Scientist: The target is the bacterial large ribosomal subunit protein uL29: MAFTKKVKQVYQNMTIEELKKELDKLTKEYISMNIQKSVKAPDNPMKIRNTRRLIALIKTLIREKELGIRK

The starting binder is an antibody Fv: VH: EVQLQQSGAELVKPGASVKLSCKASGYDITSYEMHWVKQRPGRGLEWIGRIIPLIDYDKYNEKFKSKATLTVDKPSSTAYMQLSSLTSEDSAVYYCARQRLSPGGALDYWGQGTTLTVSS VL: QAVVTQESALTTSPGETVTLTCRSSTGAVTTDYNVNWVQEKPDHLFTGLIGGTSKRVPGVPARFSGSLIGNKAALTITGAQTEDEAIYFCALGKDGNWVFGGGTKLTVL

The two are predicted to dock like this:
Amino acid sequence: MAFTKKVKQVYQNMTIEELKKELDKLTKEYISMNIQKSVKAPDNPMKIRNTRRLIALIKTLIREKELGIRK
Amino acid sequence: EVQLQQSGAELVKPGASVKLSCKASGYDITSYEMHWVKQRPGRGLEWIGRIIPLIDYDKYNEKFKSKATLTVDKPSSTAYMQLSSLTSEDSAVYYCARQRLSPGGALDYWGQGTTLTVSS
Amino acid sequence: QAVVTQESALTTSPGETVTLTCRSSTGAVTTDYNVNWVQEKPDHLFTGLIGGTSKRVPGVPARFSGSLIGNKAALTITGAQTEDEAIYFCALGKDGNWVFGGGTKLTVL
């Protein structure tokens, strides 16, 4: 999944509950990709980097919404 | 021209499963959400759930979480809804409808509906 | 679950202004909702009219307008036409969840 303006906008419009569901899903995918990378070269190394960036974005959005900085 | 073409009528027995399809054309499905809606006579419309193809995110009306499963095949631009453990209460017309990925987006285009009849 | 209530039927005449309303059982319909209005014509022909409370879908005639009035969402048809005879549903979207009203049958005589 590409790290685009459109993707960022979708996550920005999610509730804290929705963002936590996505965080769990992407974290599991990221761990799975890292396990496979230790066994063989990944088919798409940009996917691992993009997933890490999405996780970071979602963590930031959750914190901002919890602090009341973002609605 | 935007079009949502739904699969044909289904007649199925109680306890079975069915998979309904909604083929999108004339637009980029990654710029929209896809919703599924149930219509029974005298009961209005019930929202089943939605899927966001761009990020593979699905969300369901709590009432339908154990009944419906939403998926999308992006290469064919086709959305699917599987209904499980069918009963006579599942007899209805089912619609797909798209919504723009933006705040305040409209459910602007609807499929023609698929009639499902569950009968012993 | 929230219940969304609409008038079951309304009758108007060509050229008249008619307003359909949409109420939520959980409280006032506010700007926190994505209010949609959808038209159903025979035979199962659904068309979106309004999203975001007041934003017309491109191609929808200007006589259709959406608003919030008091605690309700409203669809106003200014100068109703015979082809406007249809069933009109409101739908309330919030936090990714949607609830449809029971629909209003509009008759134009």

Where do they meet?

Colleague: On the target's helical residues K6, V7, V10, Y11, N13, E18, K21, E22 and K25, and loop residues M1, M14 and T15. H: and L: mark the binder's heavy and light chains, each numbered sequentially; target residues have no prefix. Every structure and binding change here is a computational prediction, not an observation.

Scientist: L:D32, in CDR-L1, has no lasting target contact. What does the mutation L:D32W do?

Colleague: The variant ranks lower than the start, which remains the incumbent, our best so far. Tryptophan finds no partner either, so the contacts don't explain the drop.

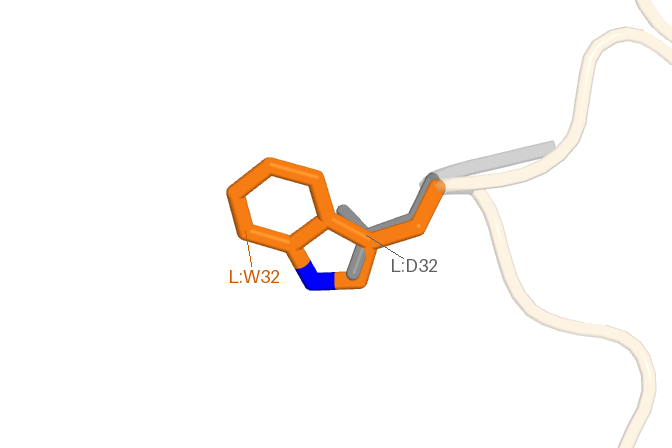
L:D32W, with the old binder overlaid on the new pose: old side chain gray, new orange, and no target residues (otherwise blue) near enough to draw. In every panel, a dashed line is a polar contact in that particular model; some don't hold up in repeat predictions, and the text doesn't count them.

Scientist: And H:T30S/H:D58K/L:D95N? H:T30 grazes K6, H:D58 has a salt bridge and backbone hydrogen bond to K21, and L:D95 rests against T15.

Colleague: Predicted binding is reduced. H:S30 leaves K6, L:N95 stays against T15, and H:K58 keeps only the backbone bond. Placing lysine beside lysine may contribute.

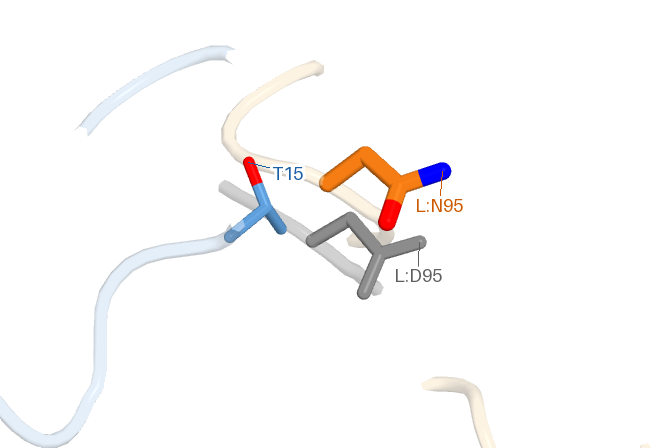
L:D95N beside target T15.

Scientist: H:Y57, in CDR-H2, lies against M14, E18, K21 and E22 and hydrogen-bonds to E18. What about H:Y57R?

Colleague: It ranks worse. Arginine forms salt bridges with E22 and E29 but leaves M14 and approaches positive K25, which loses its backbone bonds with H:I55 and H:D56. The new charge pairs apparently cannot replace the ring's packing.

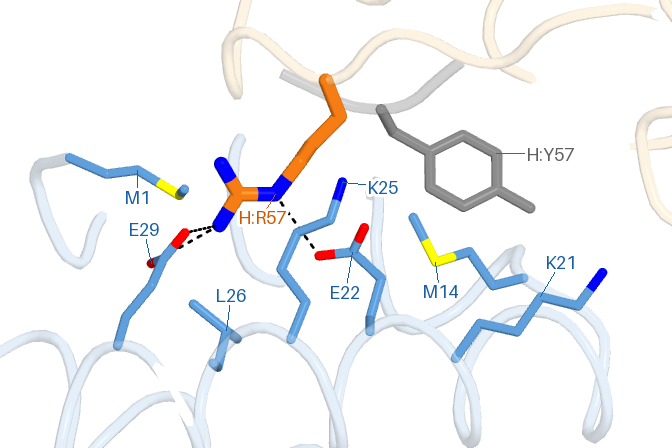
H:Y57R with target M14, K21, E22, K25 and E29.

Scientist: H:Y57F/H:D58E/L:G96S changes that tyrosine, the K21 partner, and a CDR-L3 glycine that brushes E18.

Colleague: This variant ranks higher and becomes the incumbent. H:F57 keeps the packing without the hydroxyl, while L:S96 now hydrogen-bonds to E18, and H:T30 to K6. The H:58–K21 and H:K59–E18 salt bridges disappear. Serine may take over the hydroxyl's role, though no mutation is isolated.

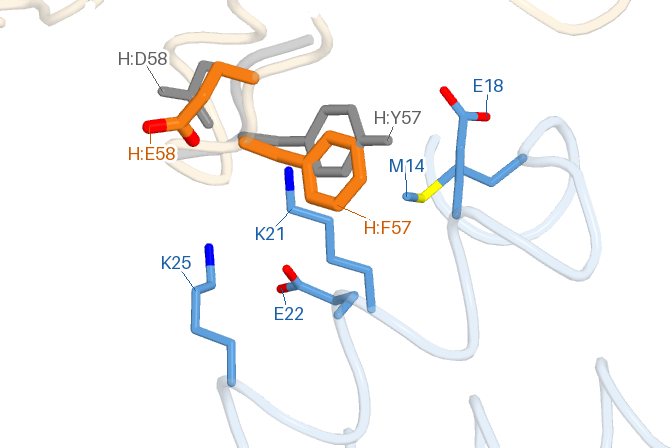
H:Y57F and H:D58E with target M14, E18, K21, E22 and K25.

Scientist: Take H:D56E/H:F57W/L:D95W. H:D56 has a backbone bond to K25, H:F57 covers the M14 patch, and L:D95 meets T15.

Colleague: It is predicted to bind much more weakly. The pose shifts: H:E56 loses K25, H:W57 retains only M14 and E18, L:W95 just skims T15, and H:R50's salt bridge to E18 breaks. The added bulk probably doesn't fit.

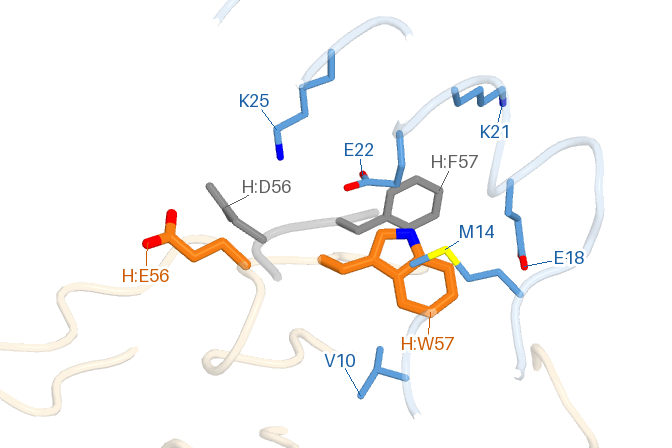
H:F57W and H:D56E with target M14, E18, K21, E22 and K25.

Scientist: What of H:S31D/H:L101H/L:V29I? H:S31 hydrogen-bonds to K6, H:L101 in CDR-H3 leans on V10, and L:V29 is off the interface.

Colleague: Predicted binding is improved, so all three are carried forward. H:D31 forms a salt bridge with K6, H:H101 still meets V10, and L:I29 stays clear, while H:I55 loses V7. Acid beside lysine is sensible chemistry, but the credit can't be assigned.

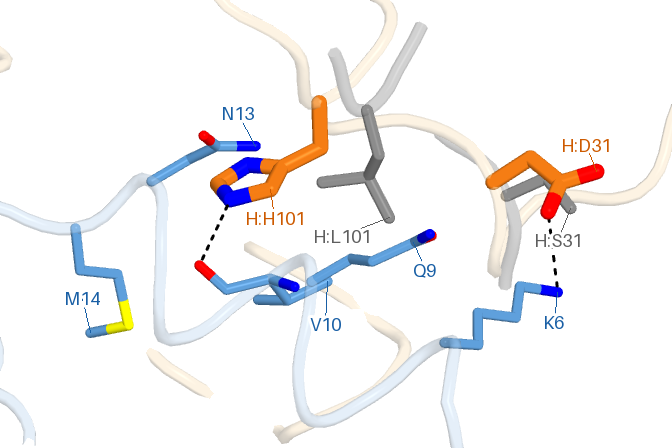
H:L101H and H:S31D with target K6, V10 and N13.

Scientist: H:F57Y/H:S102R/H:P103G restores the tyrosine at the M14 patch and alters CDR-H3, where H:S102 grazes N13 and H:P103 sits against it.

Colleague: It ranks far lower. Tyrosine packs as phenylalanine did and H:R102 only brushes N13, but H:G103 loses contact and H:I55 loses its K25 bond. Trading rigid proline for glycine may loosen the loop.

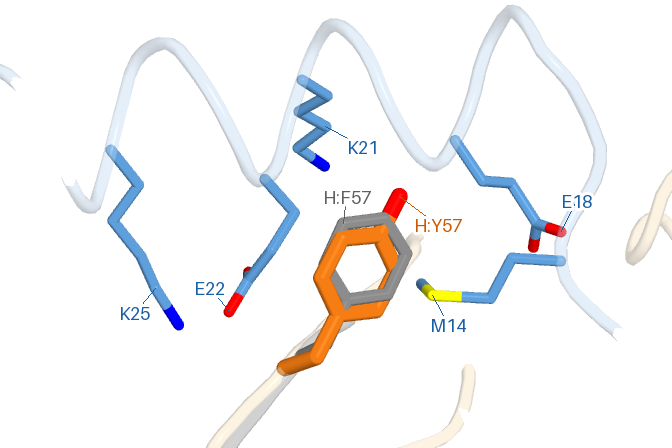
H:F57Y with target M14, E18, K21, E22 and K25.

Scientist: And H:R50K/H:L54F/H:H101L? The old residues pair with E18, lie against K6 and V7, and contact V10, respectively.

Colleague: By the model, it is less likely to bind. H:K50 keeps the salt bridge and H:F54 additionally reaches M1 and V10, but H:L101 only grazes the target. H:D28 loses K6 and H:I52 loses V10, perhaps because the larger ring displaces its neighbors.

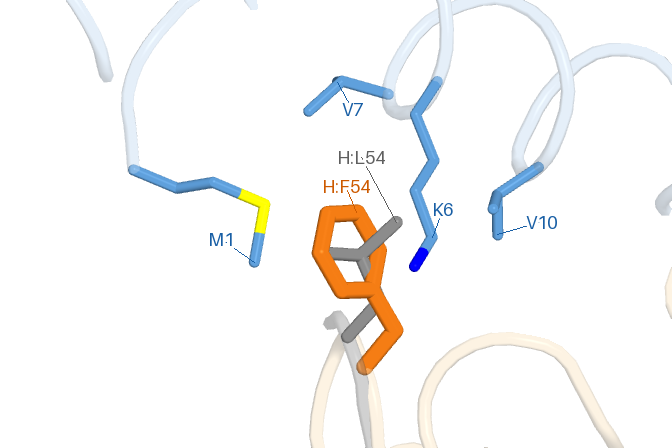
H:L54F with target M1, K6, V7 and V10.

Scientist: H:T30Y/H:H101M/H:P103R replaces a hydrogen-bond partner of K6 and the CDR-H3 contacts with V10 and N13.

Colleague: Predicted binding is greatly reduced. Methionine still meets V10, but H:Y30 loses the hydrogen bond and H:R103 loses N13. Both variants lacking this proline fall sharply, suggesting it matters, although each carries other mutations.

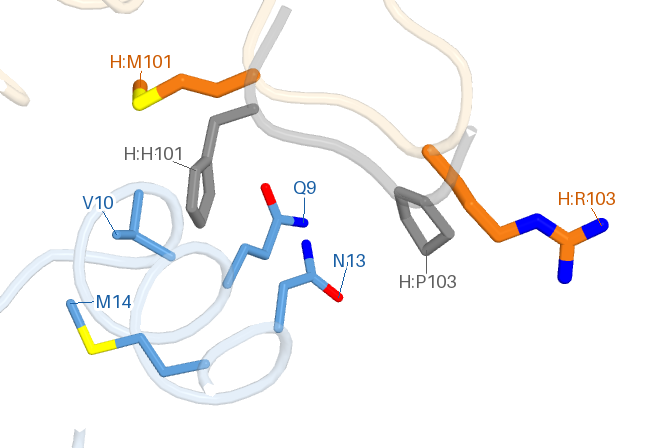
H:H101M and H:P103R with target V10, N13 and M14.

Scientist: How about H:D31N/H:L54S/L:D95N? H:D31 pairs with K6, H:L54 covers K6 and V7, and L:D95 now only skims T15.

Colleague: It ranks worse. H:N31 has no salt bridge, H:S54 merely brushes M1 and V10, and L:N95 changes little. The H:I52–V10 and H:P103–N13 contacts also go. Serine is plausibly too small and polar for this greasy surface.

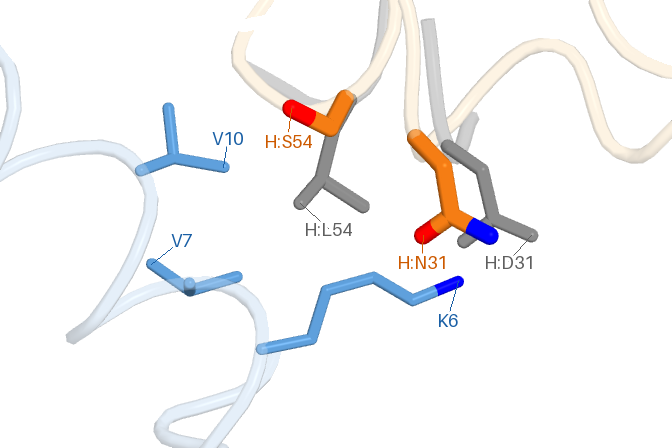
H:L54S and H:D31N with target K6, V7 and V10.

Scientist: H:D31E/H:L54D/H:H101F changes the same two partners of K6, plus the histidine against V10.

Colleague: It ranks far worse, and the model cannot place it reliably, so there are no contacts to interpret. Putting a charge beside V7 could be costly, but that is only chemical inference.

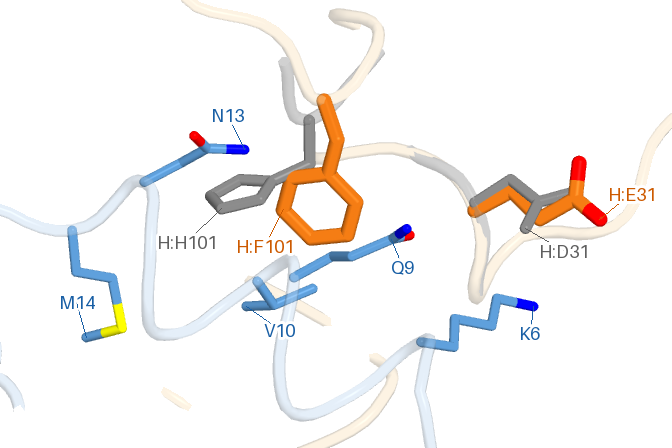
H:H101F and H:D31E, overlaid on the earlier design's pose, with target K6, V10 and N13.

Scientist: Consider H:I55V/H:S102A/L:S96R. H:I55 nestles among M1, V10, Y11 and M14 with a backbone bond to K25, H:S102 grazes N13, and L:S96 hydrogen-bonds to E18.

Colleague: The prediction is weaker binding. Valine keeps the K25 bond but trades M14 for V7, and alanine still grazes N13. L:R96 lies against E18 without a hydrogen bond or salt bridge. Either the shorter reach at H:55 or that lost bond could be responsible.

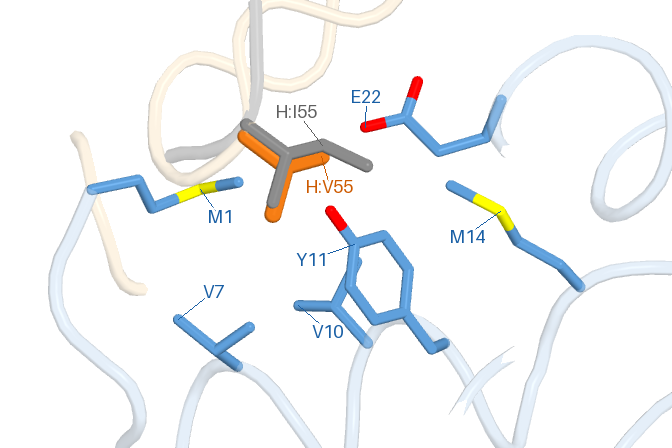
H:I55V with target M1, V7, V10, Y11 and M14.

Scientist: What about H:F57L alone, replacing the ring against M14, E18, K21 and E22?

Colleague: Much less likely to bind, by the model. Leucine holds only M14, and H:I55 loses both M14 and its K25 bond, although H:K59 regains its E18 salt bridge. Hydrophobicity alone seems insufficient: a flat six-membered ring probably spans the patch and supports the neighboring loop.

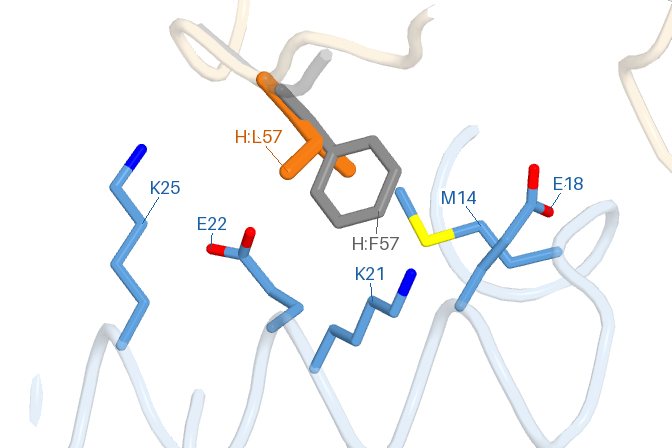
H:F57L with target M14, E18, K21, E22 and K25.

Scientist: H:E33, in CDR-H1, makes no persistent target contact. What happens with H:E33Y?

Colleague: The variant ranks better and is the new incumbent. Tyrosine only brushes N13, and H:K59 eases away from E18, so the contacts explain little. Removing a charge near the interface, or filling space beside the loops, may help.

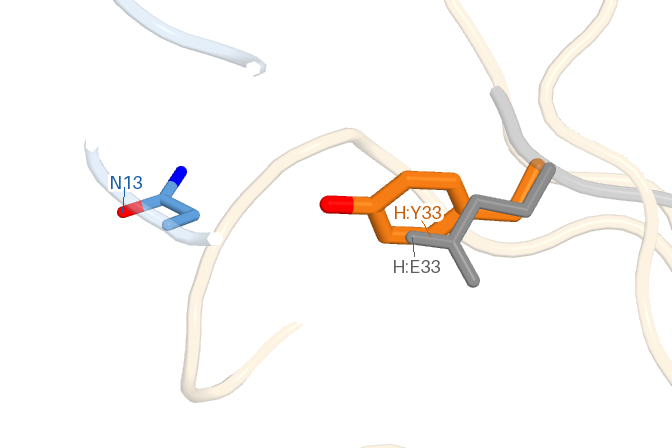
H:E33Y beside target N13.

Scientist: And H:D31S, reverting the aspartate that pairs with K6?

Colleague: Predicted binding is essentially unchanged, and H:D31 stays. Serine hydrogen-bonds to K6 instead, which seems sufficient, perhaps because H:D28 already supplies an acid. This hints that the earlier gain came from H:L101H or L:V29I.

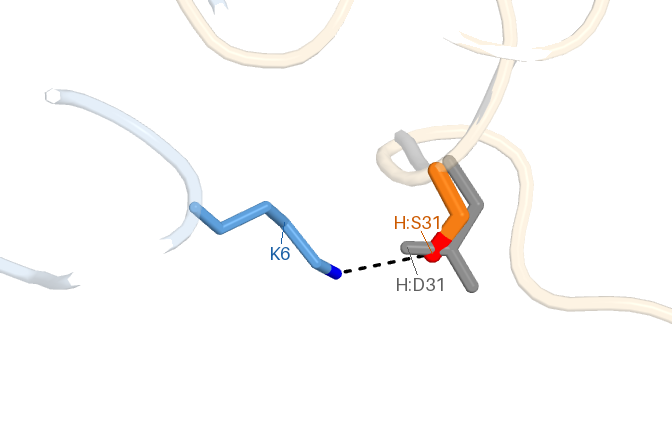
H:D31S beside target K6.

Scientist: H:K59, in CDR-H2, now just grazes E18. What does H:K59R do?

Colleague: It ranks about level, so the incumbent stands. Arginine lies against E18 and forms a salt bridge, but with H:R50 and L:S96 already there, another partner may add little.

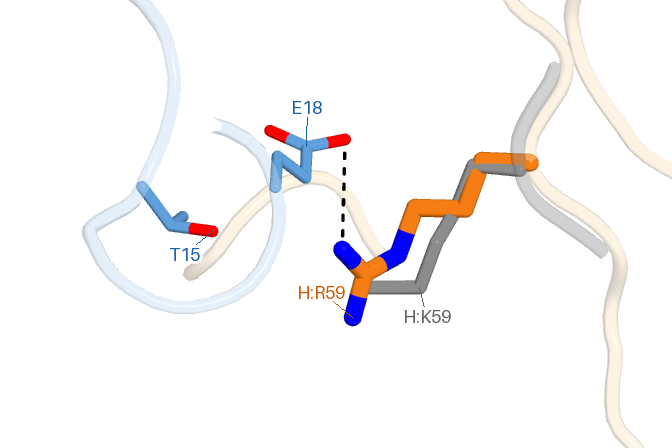
H:K59R with target T15 and E18.

Scientist: Which design is best overall?

Colleague: The one carrying H:S31D/H:E33Y/H:Y57F/H:D58E/H:L101H/L:V29I/L:G96S. It ranks far higher than the start, with a confidently predicted interface: VH: EVQLQQSGAELVKPGASVKLSCKASGYDITDYYMHWVKQRPGRGLEWIGRIIPLIDFEKYNEKFKSKATLTVDKPSSTAYMQLSSLTSEDSAVYYCARQRHSPGGALDYWGQGTTLTVSS VL: QAVVTQESALTTSPGETVTLTCRSSTGAITTDYNVNWVQEKPDHLFTGLIGGTSKRVPGVPARFSGSLIGNKAALTITGAQTEDEAIYFCALGKDSNWVFGGGTKLTVL

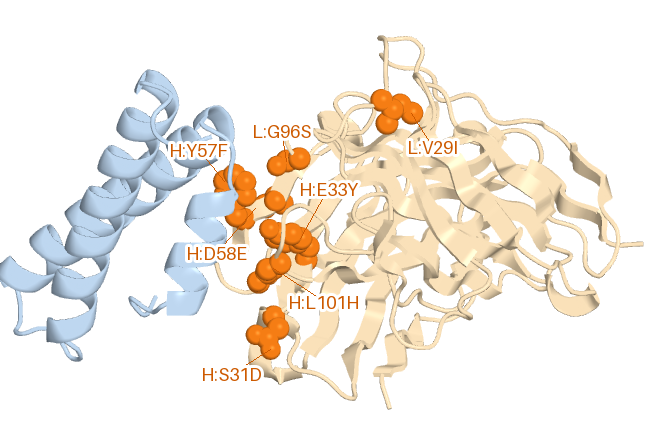
The final complex, target pale blue and binder pale orange, with side chains that differ from the start as orange spheres.

Scientist: So what does this target want from a binder?

Colleague: The predictions favor a hydrophobic CDR-H2 with polar partners around it. H:I52, H:L54 and H:I55 cover the surface around M1, V7, V10 and Y11, while a six-membered aromatic ring at H:57 spans M14, E18, K21 and E22. The backbones of H:I55 and H:D56 hold K25.

K6 takes acids or small hydrogen-bonding side chains at H:28, H:30 and H:31, and E18 takes H:R50 and L:S96. Tyrosine beats glutamate at H:33, and the best design has H:H101 against V10 and H:P103 against N13.

Avoid leucine or arginine at H:57. On evidence from combined mutations, be wary of tryptophan there, lysine at H:58, replacing H:P103, and polar or bulkier residues at H:54. An extra salt bridge to K6 or E18 brings no clear predicted gain.